Mutations in a minibinder against a KOW domain-containing protein

The target is a KOW domain-containing protein from Bacillaceae.

Target sequence: MGYGYGGSYSDYSYSNGCDCSTLFKHIARGEHVKVVLKGGGKIKGEFVDVRGNVVNLANVDCDDKCKKARIVTICCDDIAAVEV

Starting binder sequence: SYANMPTSTLMDLMELLNMYNDEADANGEESADAREIRRVLIRASIRQARRVLRDGGISSDDLRSLIVILRIIARQFGNAEIYRLVARLRKLQ

Nothing here is measured: all structures and effects on binding are computed predictions.

Trial 1. Is the Asp61 to Trp variant predicted to bind better than the starting design? Result: No, predicted worse, so the start remains the working design. On binder helix 3, Asp61 rests against target Arg29 and hydrogen bonds to it through the binder backbone. Trp keeps only the packing. Perhaps because of its bulk, the binder shifts, and its Met11 leaves target Val48, Asn56 and Ile71.

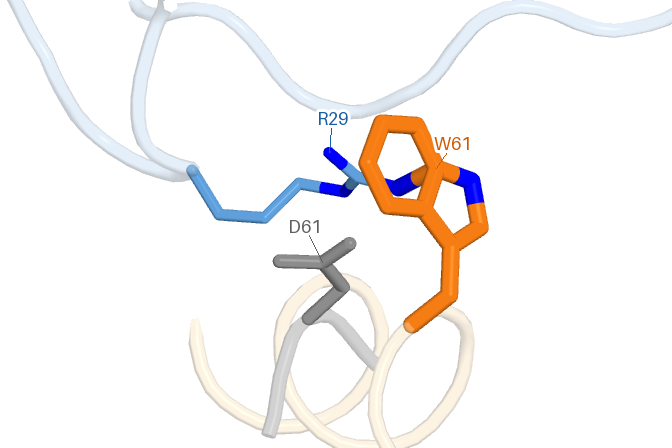
Asp61 to Trp beside target Arg29, with the old side chain gray, the new one orange and the target blue. Dashes in these pictures mark polar contacts in a single prediction; the text follows the consensus of the predictions, so the two can differ.

Trial 2. Does Arg75 to Lys affect how the binder binds the target? Result: It doesn't appear to; predicted binding is similar, and Arg stays. This helix 3 residue trades a hydrogen bond to target Asn59 for one to the backbone of target Asp64. The new bond may make up for the old.

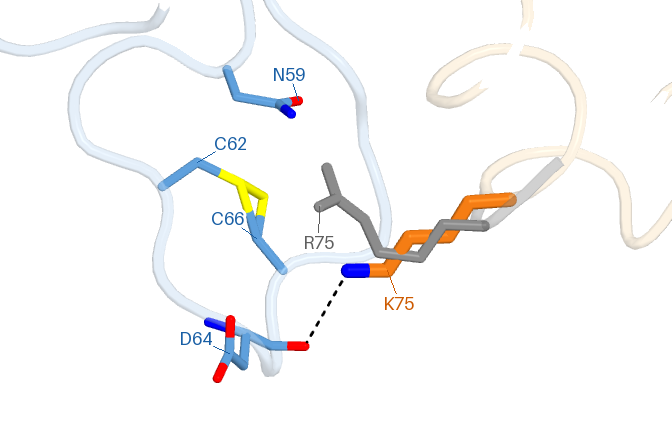
Arg75 to Lys near target Asn59 and Asp64.

Trial 3. Does the Arg71 to Ile variant bind more tightly than the working design? Result: No, it is predicted to bind far less tightly. Arg71, on helix 3, forms a salt bridge with target Glu46, whereas the variant cannot be reliably placed on the target. A branched hydrocarbon is probably a poor neighbour for that carboxylate.

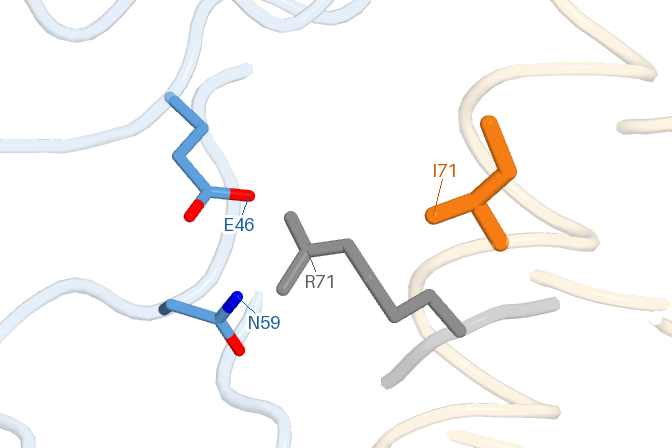
Arg71 to Ile near target Glu46 and Asn59.

Trial 4. Is the Val68 to Tyr variant predicted to be the better binder? Result: No, predicted much worse. Val68, on helix 3, only grazes target Gly30, Glu46, Phe47, Val48 and Ala58. With Tyr, no dependable binding arrangement emerges, which suggests that the large ring does not fit this space.

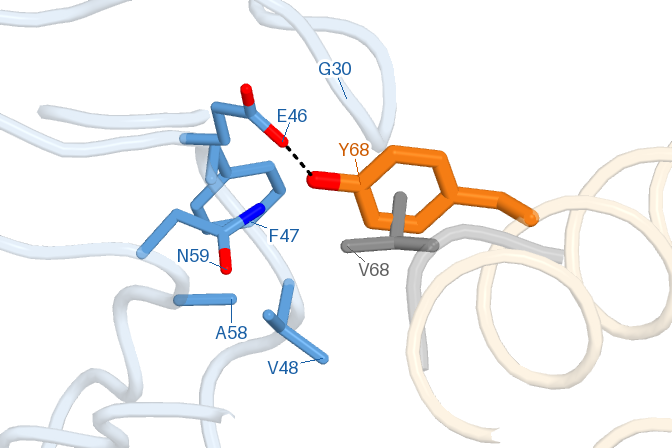
Val68 to Tyr among target Gly30, Glu46, Phe47 and Val48.

Trial 5. Does Val68 to Ala affect binding? Result: It seems to: predicted binding weakens greatly. Although valine's contacts are light, trimming it leaves the binder's placement uncertain. Its two methyl groups may fill a shallow gap that alanine would leave open.

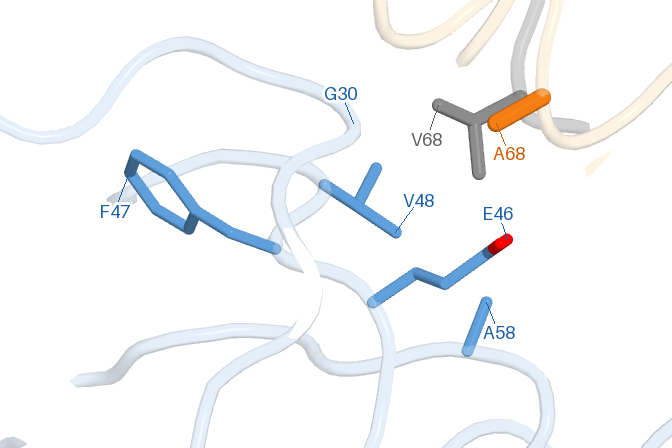
Val68 to Ala, overlaid on the working design's pose, near target Gly30, Phe47 and Val48.

Trial 6. Does the Ile72 to Arg variant bind more tightly than the working design? Result: No, far less tightly in the prediction. Ile72, on helix 3, lies against target Ala58, Asn59 and Ala69, and the variant yields no trustworthy complex. A long, charged side chain is probably costly to bury on this largely nonpolar patch.

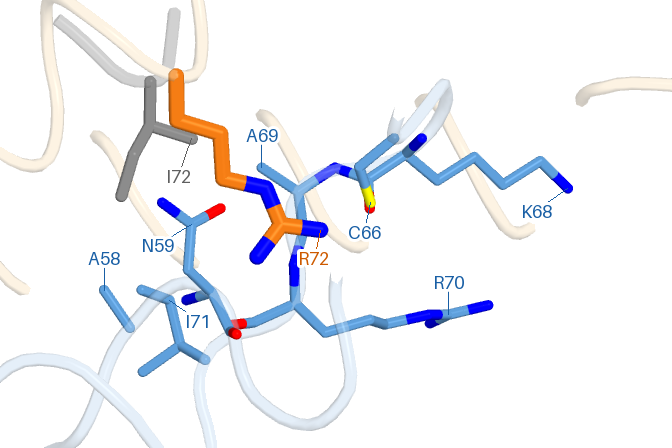
Ile72 to Arg, overlaid on the working design's pose, near target Ala58, Asn59 and Ala69.

Trial 7. Is the Ser65 to Met variant predicted to be the better binder? Result: No, predicted far worse. Ser65, on helix 3, sits against target Val48 and hydrogen bonds to its backbone and to target Arg29. With Met, the binding geometry is unresolved. Losing the hydroxyl and adding bulk at so close an approach could both contribute.

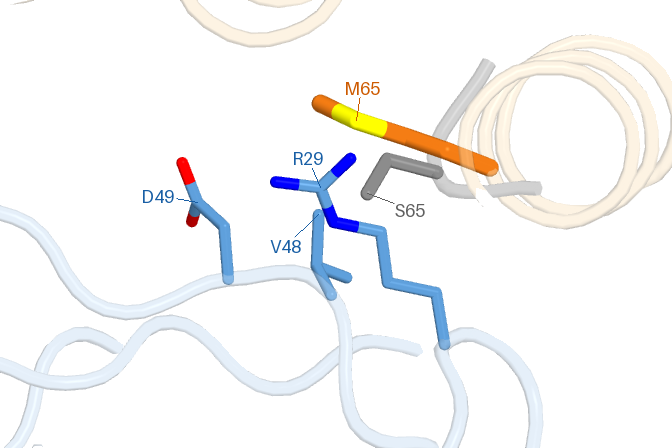
Ser65 to Met beside target Arg29, Val48 and Asp49.

Trial 8. Does Arg71 to Lys change binding? Result: It doesn't appear to; the prediction is comparable, and Arg stays. The salt bridge with target Glu46 dwindles to a glancing contact. Since Lys is tolerated and Ile is not, a flexible, positive side chain may matter more than a close salt bridge.

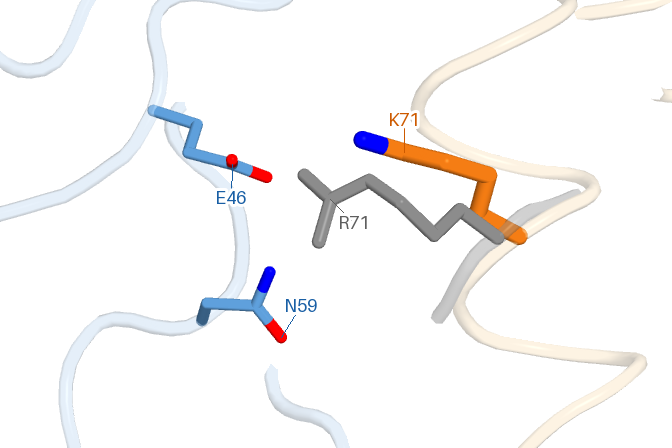
Arg71 to Lys near target Glu46 and Asn59.

Trial 9. Does the Asp62 to Glu variant bind more tightly than the working design? Result: No, it is predicted to bind about as tightly, so Asp stays. Either acid at this helix 3 position forms a salt bridge with target Arg29. The longer Glu also approaches the like charge of target Asp49, with no evident net cost.

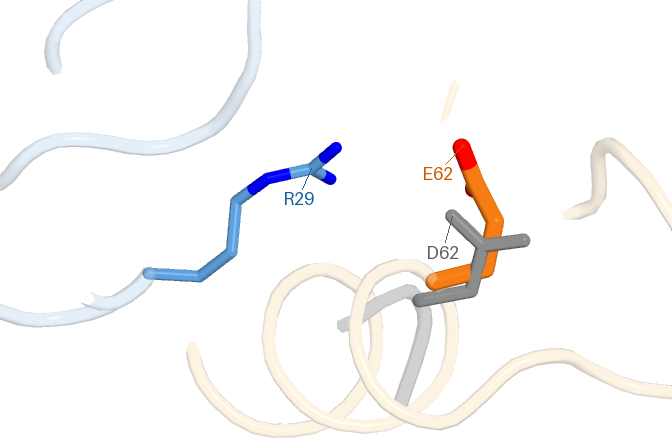
Asp62 to Glu beside target Arg29.

Trial 10. Is the Ile69 to Met variant predicted to be the better binder? Result: Yes, predicted better, and the mutation enters the working design. Ile69, on helix 3, contacts target Val48, while Met reaches target Ile71 as well. The longer, flexible side chain probably extends the hydrophobic contact enough to outweigh lost packing between binder Gln76 and target Lys68.

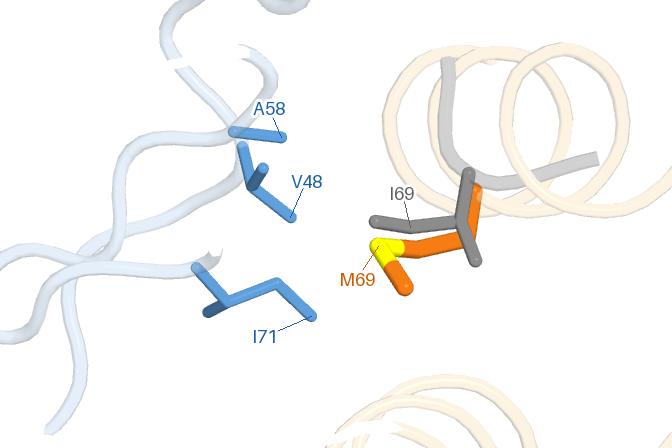
Ile69 to Met near target Val48, Ala58 and Ile71.

Trial 11. Does Ile72 to Leu affect binding? Result: It seems to: predicted binding improves, and Leu72 is carried forward. Leu meets the same target residues, Ala58, Asn59 and Ala69. Nearby, binder Arg75 gains a hydrogen bond to target Asn59, and binder Gln76 again touches target Lys68. Branching farther from the backbone may let the helix settle more snugly.

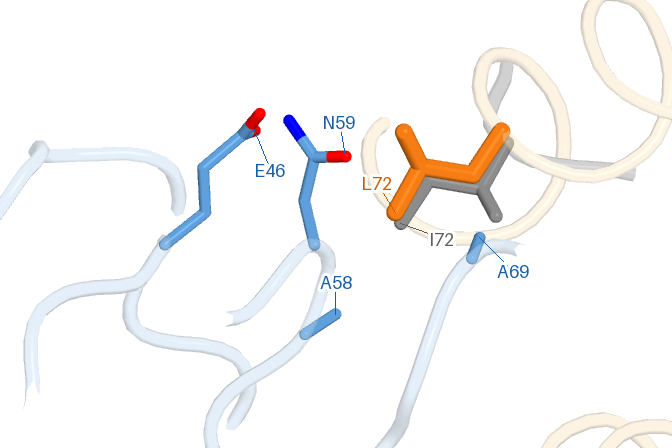
Ile72 to Leu near target Ala58, Asn59 and Ala69.

Trial 12. Does the Leu72 to Ser variant bind more tightly than the working design? Result: No, it is modelled as binding much less tightly. Ser hardly reaches the three target residues that Leu covers, and binder Met11 and Glu15 lose contact with target Val48 and Ile71, respectively. A small polar group apparently cannot replace leucine's nonpolar bulk.

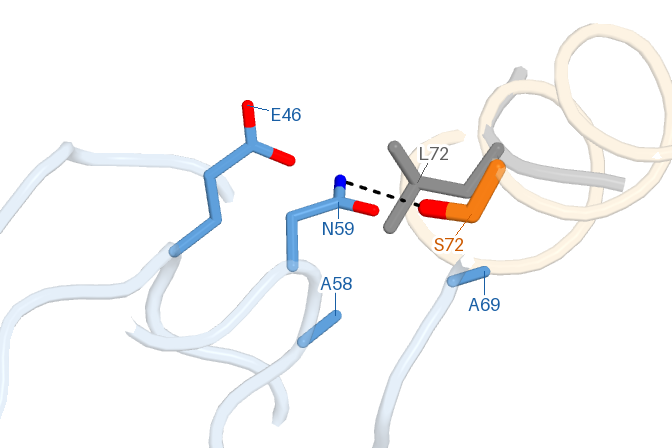
Leu72 to Ser near target Ala58, Asn59 and Ala69.

Trial 13. Is the Val68 to Phe variant predicted to be the better binder? Result: No, predicted worse. Phe presses against target Arg29, Gly30 and Val48, which valine only brushes. The binder shifts, however, and its Met11 moves from target Val48, Asn56 and Ile71 to Arg51. Closer local packing seems to come at the expense of the overall fit.

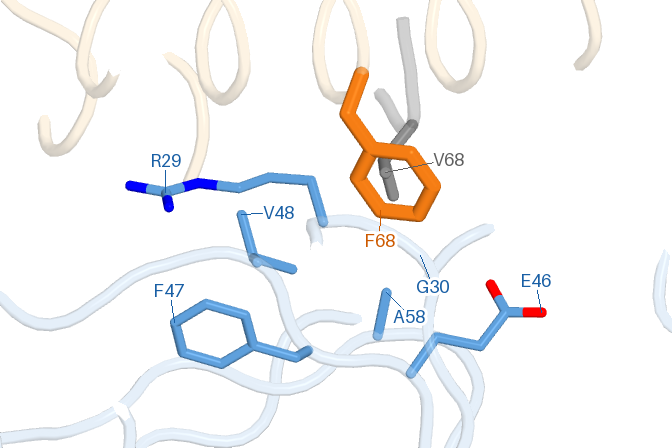
Val68 to Phe near target Arg29, Gly30 and Val48.

Trial 14. Does Met11 to Ile alter binding? Result: It seems to: computed binding weakens. From helix 1, Met11 spans target Val48, Asn56 and Ile71, but Ile retains only Asn56. The shorter, branched side chain probably lacks the reach, and gains elsewhere, including a hydrogen bond from binder Glu15 to target Thr73, do not compensate.

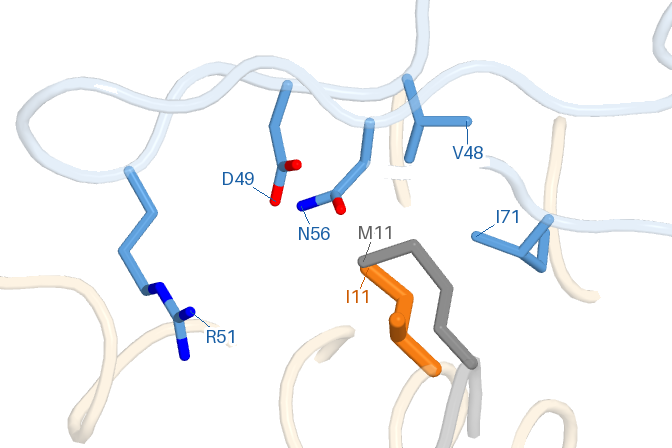
Met11 to Ile near target Val48, Asn56 and Ile71.

Trial 15. Does the Gln76 to His variant bind more tightly than the working design? Result: No, less tightly by prediction. Gln76, on helix 3, lies along target Lys67 and Lys68 and hydrogen bonds to the backbone of target Ala69. His bonds to the backbones of both Lys67 and Ala69, but the binder shifts and its Met11 leaves target Val48, Asn56 and Ile71. That loss may outweigh the extra bond.

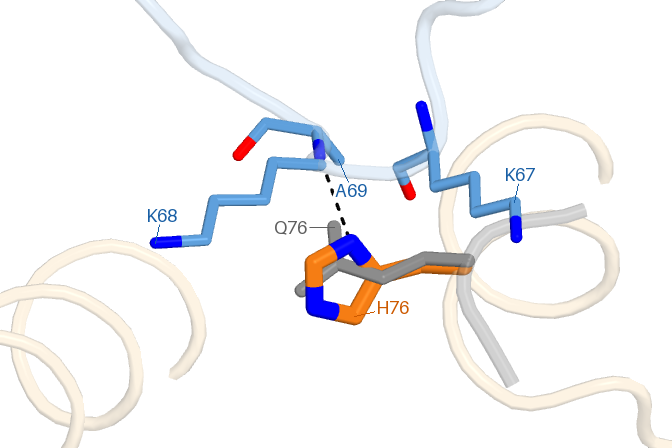
Gln76 to His beside target Lys67, Lys68 and Ala69.

Trial 16. Is the Val68 to Glu variant predicted to be the better binder? Result: No, predicted worse. In place of valine's light contacts, Glu leans on target Arg29 and Gly30 and brings negative charge close to target Glu46. Repulsion or added length may explain why the binder shifts, again displacing its Met11.

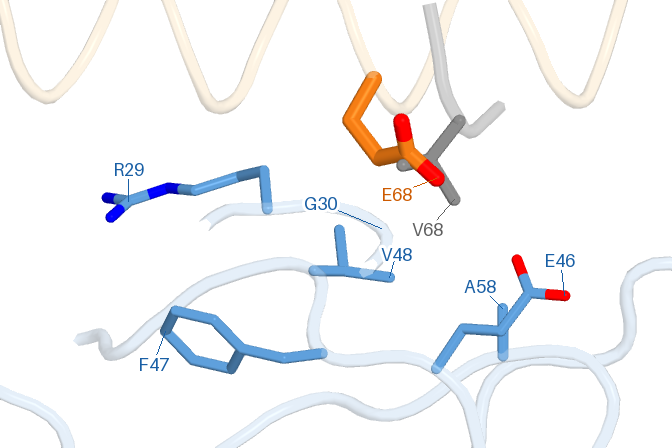
Val68 to Glu near target Arg29, Gly30 and Glu46.

Trial 17. Does Ala49 to Gly affect binding? Result: It seems to: predicted binding improves, and Gly49 joins the working design. Neither residue at this helix 2 position makes a consistent contact with the target, so the contacts do not explain the gain.

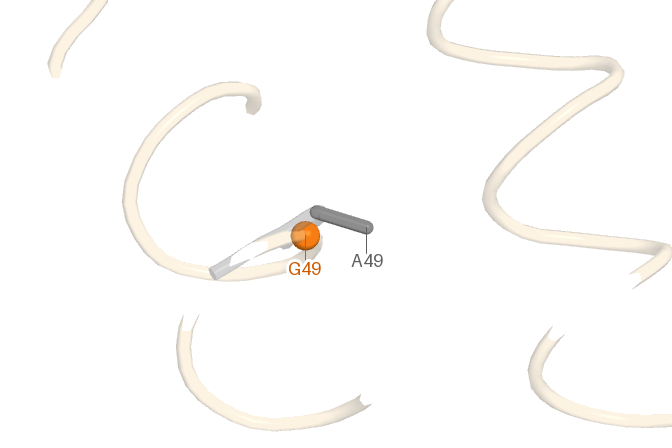
Ala49 to Gly, with no target residue close enough to draw.

Trial 18. Does the Asp61 to Asn variant bind more tightly than the working design? Result: No, it is expected to bind far less tightly. Both residues rest against target Arg29, but in the variant binder Asp62 loses its salt bridge to that arginine. Asn is nearly the same size as Asp, so negative charge probably matters here, consistent with the loss seen for Trp.

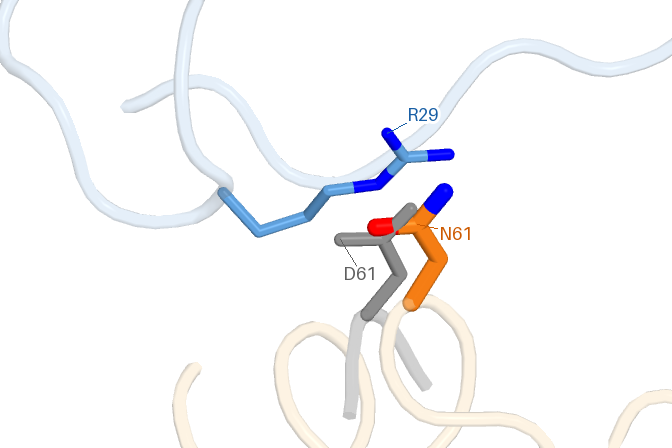
Asp61 to Asn beside target Arg29.

Trial 19. Is the Ser8 to Thr variant predicted to be the better binder? Result: No, predicted comparable, and Ser stays. Both hydroxyl-bearing residues hydrogen bond from helix 1 to target Arg51, and the extra methyl group appears to add little.

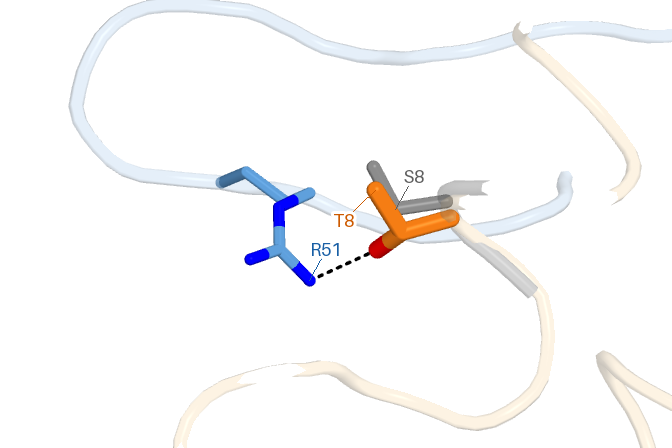
Ser8 to Thr beside target Arg51.

The best design overall carries Ile69 to Met, Ile72 to Leu and Ala49 to Gly. It is predicted to bind far better than the start, with a confidently modelled interface.

Final binder sequence: SYANMPTSTLMDLMELLNMYNDEADANGEESADAREIRRVLIRASIRQGRRVLRDGGISSDDLRSLIVMLRLIARQFGNAEIYRLVARLRKLQ

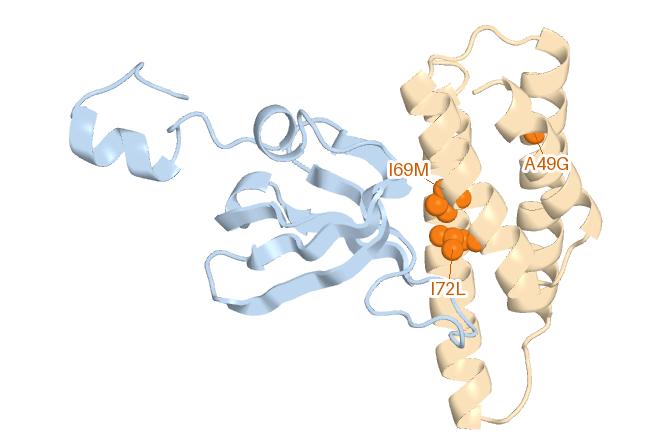
The final complex, with the target pale blue, the binder pale orange and the mutated side chains as orange spheres.

What does this target want from a binder? The predictions favor well-fitted hydrophobic side chains at the centre: binder Met11 and Met69 reaching target Val48 and Ile71, and binder Leu72 covering target Ala58, Asn59 and Ala69. Alongside them, the binder does best with a small, hydrogen-bonding Ser65 and a compact Val68. Binder Gly49 is favored too, for reasons that remain unclear.

Around that centre, the predictions favor complementary charges: binder Asp61 and an acid at 62 beside target Arg29, and Arg or Lys at binder position 71 near target Glu46. The binder tolerates Arg or Lys at 75 and Ser or Thr at 8, and fares better with Gln than His at 76. Its Asn18, Asp22 and Asp25 make polar contacts along target Lys68 to Arg70, though no trial tests them.

The changes to avoid in the binder, by these predictions, are removing the charge at 61 or 71, enlarging 65, making 68 aromatic, acidic or smaller, putting a polar or charged residue at 72, and shortening the reach of 11. No variant that pulls binder Met11 off its patch comes out ahead, whatever contacts it gains.